Engineer: The target is a TIGR02444 family protein from Rhizorhabdus: MSTSSKHRLDTVWAYFLDLYARPGVKETCLDWQDRLGADVILLLWLLRLGAEDGLAVDDVSLRRVDERMKEWRMSAILPIRDARRATGKLAKAGDRDASSLYPRLKRVELAAERMALRRLLLEDGVAGQRLPGQLAATANLERYLGTLAEGLAAEERTAIARLVSAAEAG

The starting design is a 77-residue minibinder: MSDEIRSSIRSAIEDYAEDWSDDEKDEAFRLLKSHPSPFRELLKNGEDDTPLGFAAKLKALFNNLRESGADDEESDQ

Predicted complex (target, then binder):
Amino acid sequence: MSTSSKHRLDTVWAYFLDLYARPGVKETCLDWQDRLGADVILLLWLLRLGAEDGLAVDDVSLRRVDERMKEWRMSAILPIRDARRATGKLAKAGDRDASSLYPRLKRVELAAERMALRRLLLEDGVAGQRLPGQLAATANLERYLGTLAEGLAAEERTAIARLVSAAEAG
Amino acid sequence: MSDEIRSSIRSAIEDYAEDWSDDEKDEAFRLLKSHPSPFRELLKNGEDDTPLGFAAKLKALFNNLRESGADDEESDQ
């Protein structure tokens, strides 16, 4: 990976970690992941793309990116996460080999999530509409969640507003 | 400070701060070594966190310590 590409990856990753640490952000992302099957790295990417770049992605671009992210998520992230969770249960039950393995699996899972972002940043030709940042971020999240569930409930719209507000407060 | 907590700090930086510069990693080690209680709380509270969640909390702790000017308050004996 070139020096310029690594710098961009590190910059966006740092932005994601800062955002994820803000009150309510992690909890909302994990709720959507667990209930709706949302990809947290894709959520953060869409939020940033709207808030920082004012880009409200179109359906074609979102669908293409989502399909590529699903492939990596299913092939690498979820299998590693399953192994980590299973190993974690054994470690809590006193298995010393599992206690040694668990932190290594956490590290590998994090690396796979960081690779998901690297793959996202290689996407060329993401198209959409320029909007004020809050509107673009809102549109991006609504469009993505709309692909995961039939209709957005008031609860989801409130959670979107909270995430967009957290990104702007930064 | 015990060798155990010092080793834990090294492991956390190595495992979760891959995107940090070498200077940031060195500063983080120094700051976390000088403030072991907040780091111990992070380890305790983050045991069940996802890897991304723990990485985010570690970076937030580093930033808070750096911004507070806490680098001169303790030394390991």

How does it sit?

Analyst: All structures and binding effects here are computed, not measured. The binder's helix 4 lies across a helical face of the target, where binder P51, L52, A55 and A56 cover a patch that includes target W13, L17, Y20 and L110. From helix 1, Y16 also meets target L110, and D15 forms a salt bridge with target R107. In the loops, D48 pairs with target K92 and D49 with target K26.

Engineer: The first round swaps D15→I and L52→H. Does the binder stick better?

Analyst: No, predicted binding is worse. I15 lies against target P103, K106 and R107 but cannot keep the salt bridge. In helix 4, H52 hydrogen-bonds to target Y20 and E113, giving up leucine's contact with W13, and binder Y16 leaves target L110. The new polar bonds may not repay the lost hydrophobic contact. The starting design stays the current lead.

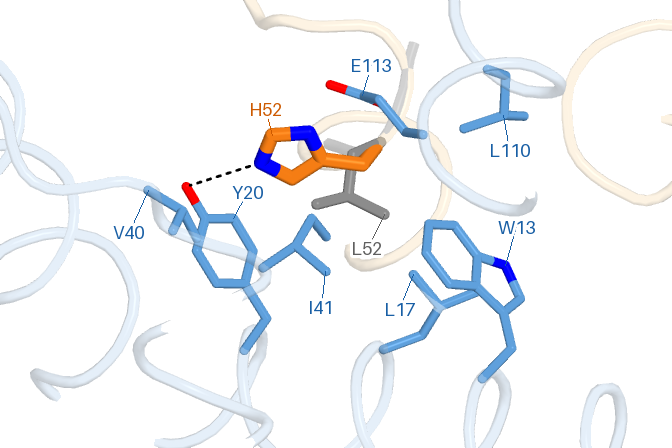
L52→H near target W13, Y20 and E113, with the old side chain gray, the new one orange and target residues blue. These views use one predicted model apiece and draw its polar contacts as dashes; the text goes by what most predictions agree on, which may be fewer bonds.

Engineer: How does E14→R with T50→V stack up against the current lead?

Analyst: Far behind in the prediction, with no reliable placement on the target. E14 in helix 1 has no lasting target contact, and loop residue T50 only grazes target Y20 and K106, so contacts explain little. Threonine just before a helix often caps it, which valine cannot do, but that is only a possibility.

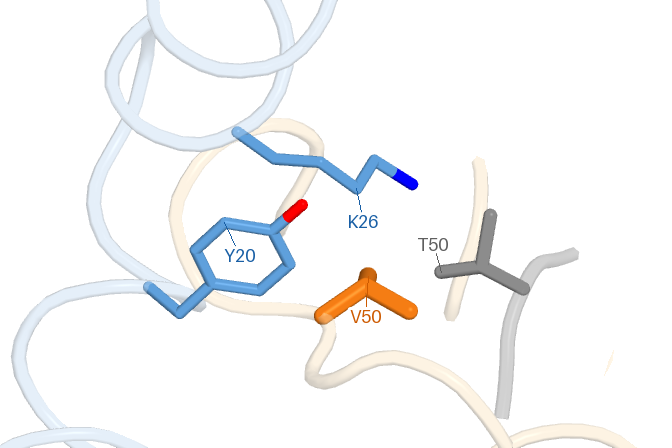
T50→V near target Y20 and K26, with the variant overlaid on the earlier pose.

Engineer: Should I expect D19→H and G53→A to change binding?

Analyst: Yes, for the better, by prediction. Loop residue H19 keeps aspartate's contacts with target D10 and W13, adds A14, and removes a negative charge beside D10. In helix 4, A53 rests against target K26, which glycine only brushes, and alanine generally steadies a helix. Binder K59 gains a salt bridge to target D18. Binder D49 loses its bridge to target K26, but binder K57's repulsion with that lysine also goes. Either swap could be responsible, and both enter the current lead.

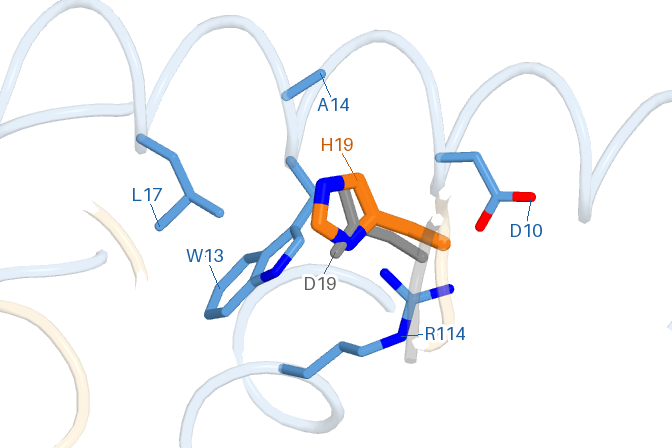
D19→H near target D10, W13 and A14.

Engineer: Better, worse or tie for D48→F with D49→N?

Analyst: Predicted far worse, with no dependable pose. In the lead's loop, D48 pairs with target K92 and D49 makes a backbone hydrogen bond to target K106. Removing both negative charges beside these lysines plausibly weakens the attraction.

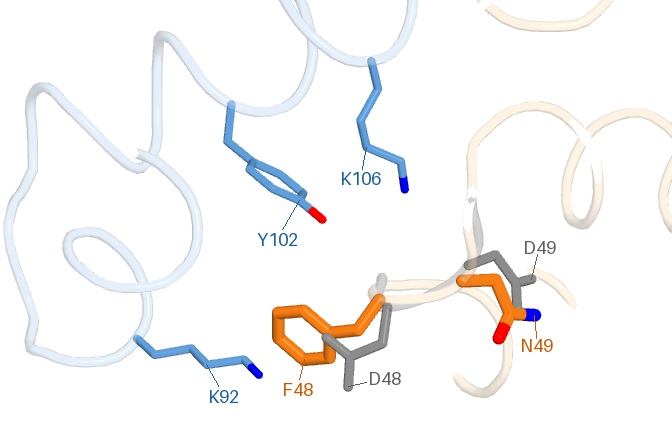
D48→F and D49→N near target K92, Y102 and K106.

Engineer: Tell me what D15→Q and E18→V do to affinity.

Analyst: They leave predicted affinity about unchanged. Q15 still leans on target R107, without the salt bridge, and V18 skims that arginine from a previously unengaged loop position. Binder H19 trades target W13 for a hydrogen bond to R114, binder L52 reaches target L110, and binder G46 loses its backbone bond to target K106. Gains and losses may cancel. Neither swap is kept.

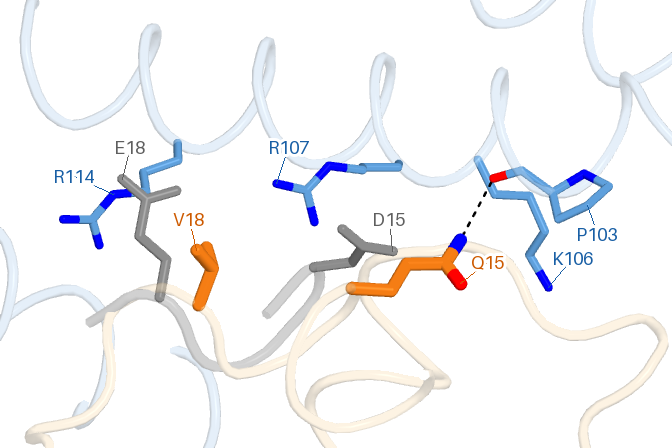
D15→Q and E18→V near target R107 and R114.

Engineer: Do F54→Y and A60→F, both in helix 4, improve binding?

Analyst: No, the model makes it much worse. Y54 loses phenylalanine's faint contact with target K106, while F60 presses on target A21, which alanine hardly reaches. The salt bridges from binder D15 to target R107 and binder K59 to target D18 disappear. The added bulk may shift how the helix sits.

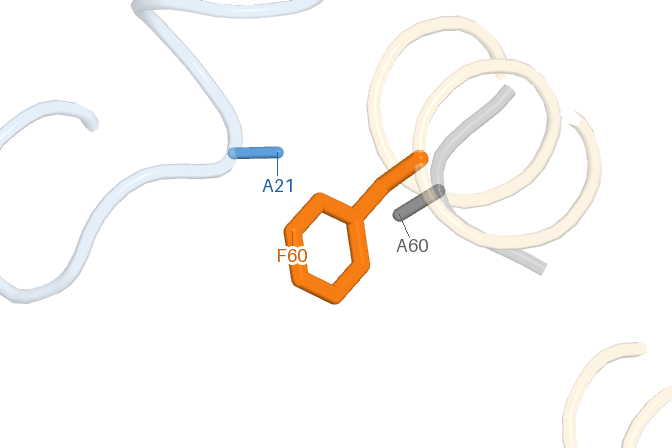
A60→F beside target A21.

Engineer: How do G46→Q and F54→T compare with the current lead?

Analyst: They are predicted to fall far behind. Q46 in helix 3 keeps the backbone bond to target K106, and T54 adds a hydrogen bond to it, while binder K59 loses target A14. That hardly explains such a drop. F54 has little target contact, so it may matter more for the binder's own fold.

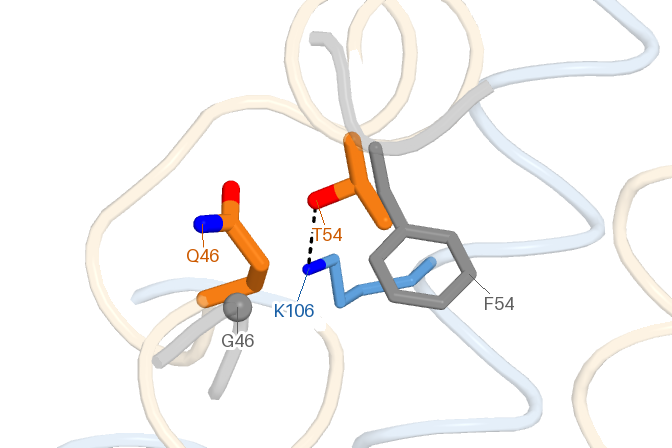
G46→Q and F54→T beside target K106.

Engineer: Would L52→Y with A56→F leave binding intact?

Analyst: No, expect a large loss, and the placement becomes uncertain. In the lead, L52 fits against target W13 and Y20, and A56 against target L17, Y20 and A21. Aromatic rings probably need more room than this close-fitting face of helix 4 offers.

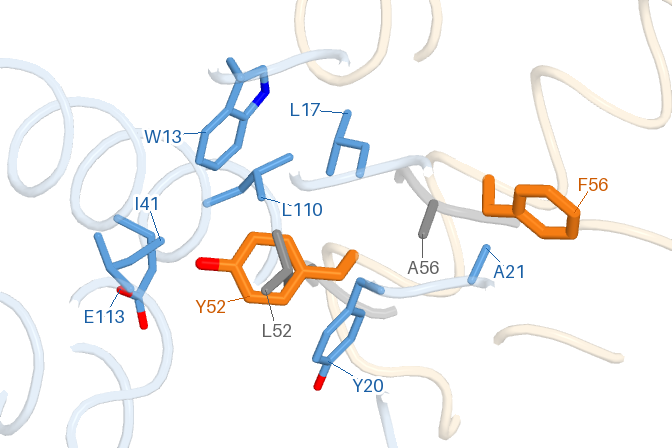
L52→Y and A56→F near target W13, L17, Y20 and A21.

Engineer: What is your call on D48→E with A53→L?

Analyst: Far worse in the model, which finds no convincing pose. Glutamate preserves the charge that D48 presents to target K92, though with a longer reach. Leucine is much larger than the alanine lying against target K26, so crowding is plausible, but this round cannot separate the swaps.

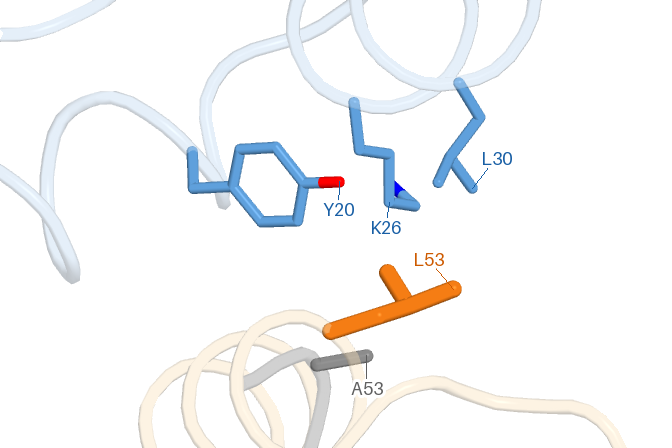
A53→L near target Y20, K26 and L30.

Engineer: What do L52→V and N63→H do to affinity?

Analyst: They sharply lower it in the prediction, and the pose is unresolved. Valine is shorter than leucine and less suited to a helix, so it may fail to reach target W13 and Y20. N63, farther along helix 4, only brushes target D18, and histidine's share is unclear.

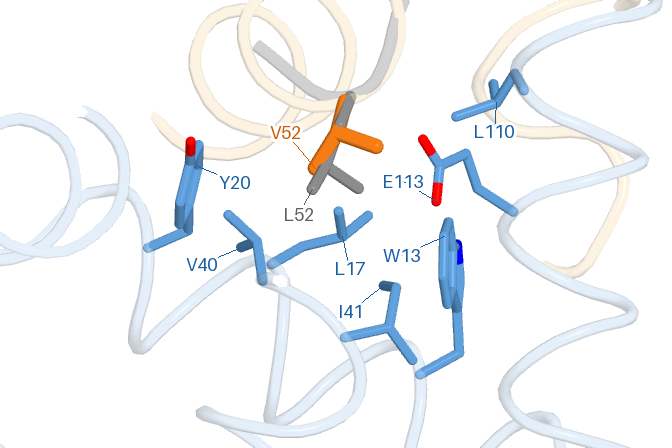
L52→V near target W13, L17 and Y20.

Engineer: Does L52→I with K57→M make the binder hold better?

Analyst: No, predicted binding is far worse, again without a trustworthy pose. K57 in helix 4 has only marginal contact with target K26. Isoleucine matches leucine's size but branches closer to the backbone. Every replacement at 52 has fared badly, suggesting that leucine's shape suits target W13 and Y20, although each came with another swap.

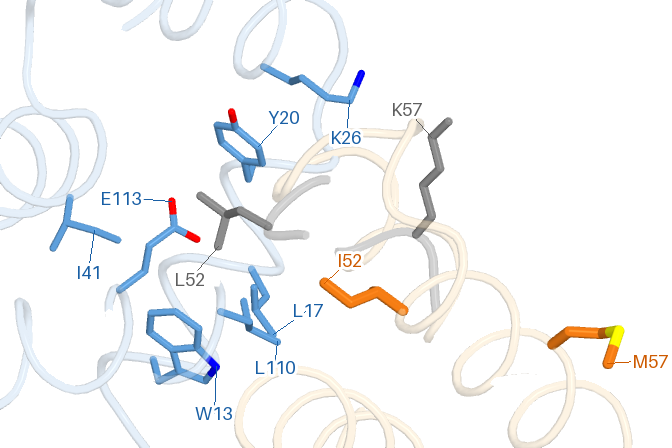
L52→I and K57→M near target W13, Y20 and K26, with the variant overlaid on the earlier pose.

Engineer: Where does D48→E with K57→E stand against the current lead?

Analyst: Roughly level, as computed. E48 preserves the salt bridge to target K92, and E57 makes a new one to target K26. Exposed salt bridges often add little, since water competes for the charges. Tolerance of E48 here points toward A53→L as the trouble in their shared round. The lead is unchanged.

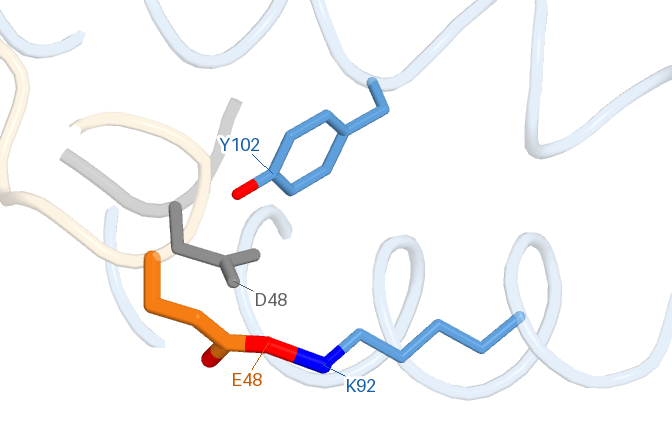
D48→E near target K92 and Y102.

Engineer: Should I expect a change from P51→E and A55→L?

Analyst: Yes, a large predicted change for the worse, with no settled pose. At the start of helix 4, P51 nestles among target R84, K106, E109 and L110, while A55 meets target L17 and L110. Glutamate brings a charge close to target E109 and loses proline's rigidity, and leucine may overfill alanine's space.

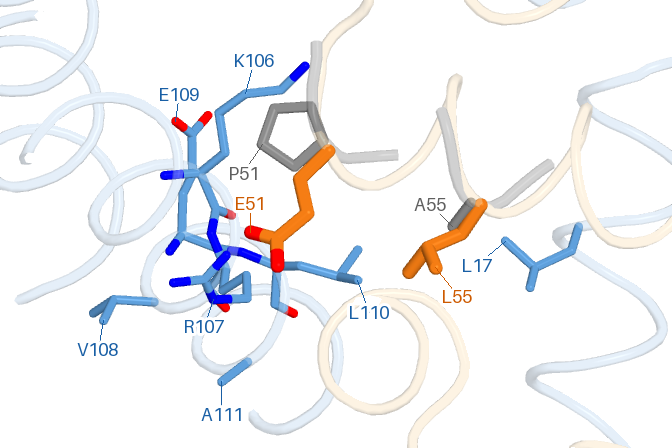
P51→E and A55→L near target L17, E109 and L110, with the variant overlaid on the earlier pose.

Engineer: How would you tag D15→E with E47→D?

Analyst: Worse, by prediction, although both keep their charge. The longer E15 loses the salt bridge and only skims target R107. In helix 3, D47 loses glutamate's backbone hydrogen bond to target Y102. Binder H19 again trades target W13 for R114. The D15→Q round loses the same bridge and ties, so that loss alone may not explain this.

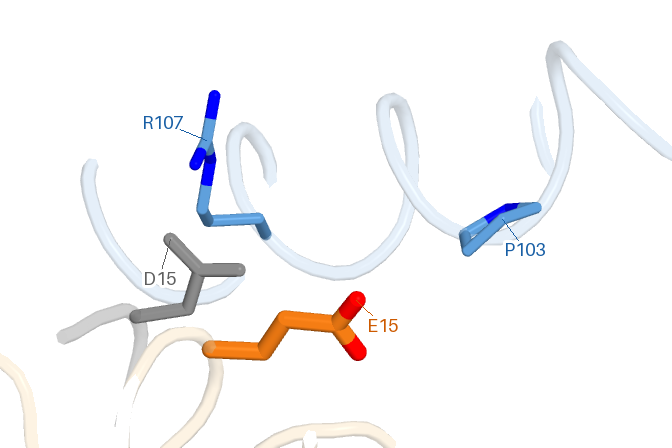
D15→E near target P103 and R107.

Engineer: And the effect of P51→Y with F54→V on affinity?

Analyst: Modelled affinity drops steeply, and the binder has no clear placement. Tyrosine may be too large for proline's niche by target K106, E109 and L110. Valine removes the ring at 54, near target K106, and might disturb the fold. Either could be enough.

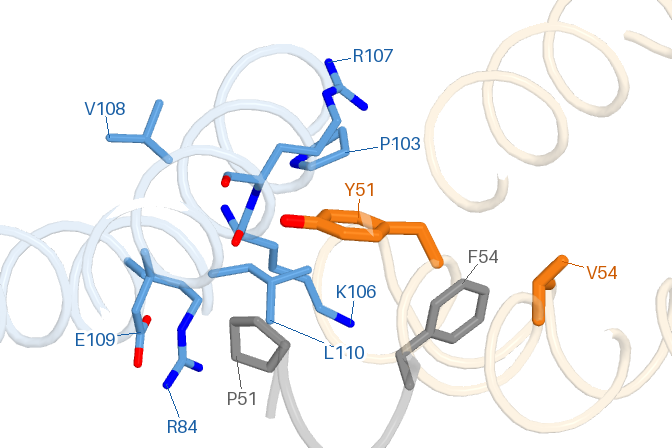
P51→Y and F54→V near target R84, K106, E109 and L110, with the variant overlaid on the earlier pose.

Engineer: Do G46→E and A60→L help the binder stick?

Analyst: No, binding is predicted to weaken. E46 loses glycine's backbone bond to target K106 and hardly engages it, despite their opposite charges. L60 gains contact with target A21, as F60 does. Both larger residues at 60 appear in weaker designs, hinting that filling this space brings little.

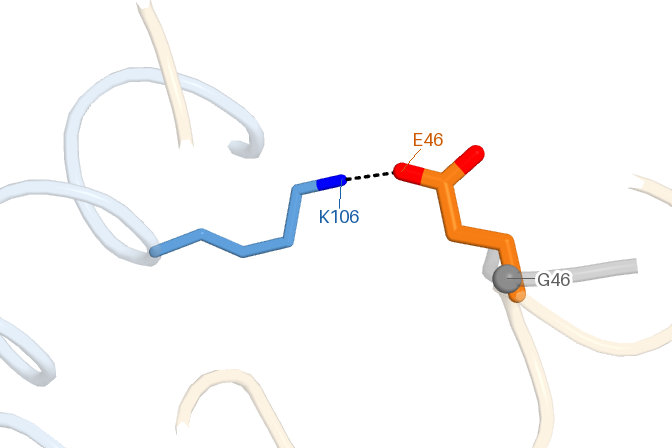
G46→E beside target K106.

Engineer: How does K59→A with N63→K measure up to the current lead?

Analyst: Ahead of it, in the prediction. A59 gives up lysine's contacts with target A14 and D18 and only grazes L17. One helical turn along, K63 takes over the salt bridge to target D18, which asparagine merely brushes. Binder E18 also gains close contact and a salt bridge with target R114. Moving the lysine may let the binder settle more favorably. Both swaps join the current lead.

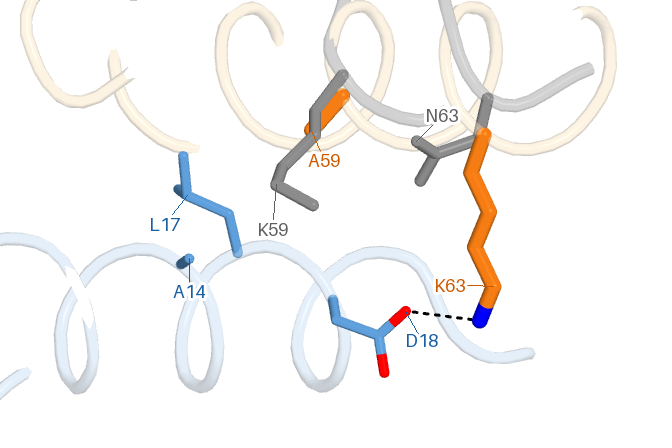
K59→A and N63→K near target A14, L17 and D18.

Engineer: Do Y16→M and D48→N preserve binding or change it?

Analyst: They change it, and much for the worse by prediction. M16 still meets target L110 and adds K106, but lacks tyrosine's rigid ring. N48 reduces the salt bridge with target K92 to a hydrogen bond, and binder E18 sits less closely against target R114. Both rounds that neutralize position 48 fare badly, so its charge probably matters, though neither isolates it.

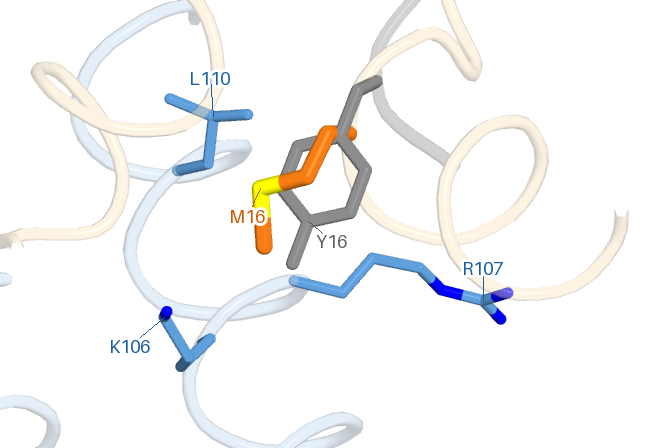
Y16→M near target K106, R107 and L110.

Engineer: Which design comes out best overall?

Analyst: The one carrying D19→H, G53→A, K59→A and N63→K. It is predicted to bind far better than the start, with a confidently modelled interface. Its sequence is: MSDEIRSSIRSAIEDYAEHWSDDEKDEAFRLLKSHPSPFRELLKNGEDDTPLAFAAKLAALFKNLRESGADDEESDQ

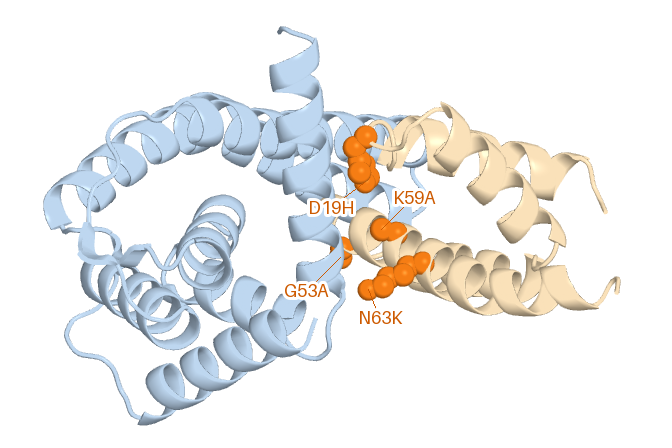
The final complex, with the target pale blue, the binder pale orange and side chains that differ from the start as orange spheres.

Engineer: So what does this target want from a binder?

Analyst: The predictions favor a snug, nonpolar face on helix 4: P51 by target E109 and L110, L52 against target W13 and Y20, and alanines at 53, 55 and 56 against target K26, L110 and L17. Alongside it, they favor binder Y16 on target L110 and binder H19 by target D10, W13 and A14.

Around the rim, they favor complementary charges: an acid at binder 48 for target K92, binder E18 for target R114, and binder K63, together with A59, for target D18. Binder D15 pairs with target R107, though a glutamine variant ties. The backbone at binder G46 and D49 bonds to target K106.

They argue against enlarging the alanines at 53, 55, 56 and 60, replacing P51, L52 or F54, and neutralizing position 48. Since every swap comes paired, these preferences remain inferences, and an added contact alone is a poor guide to predicted binding.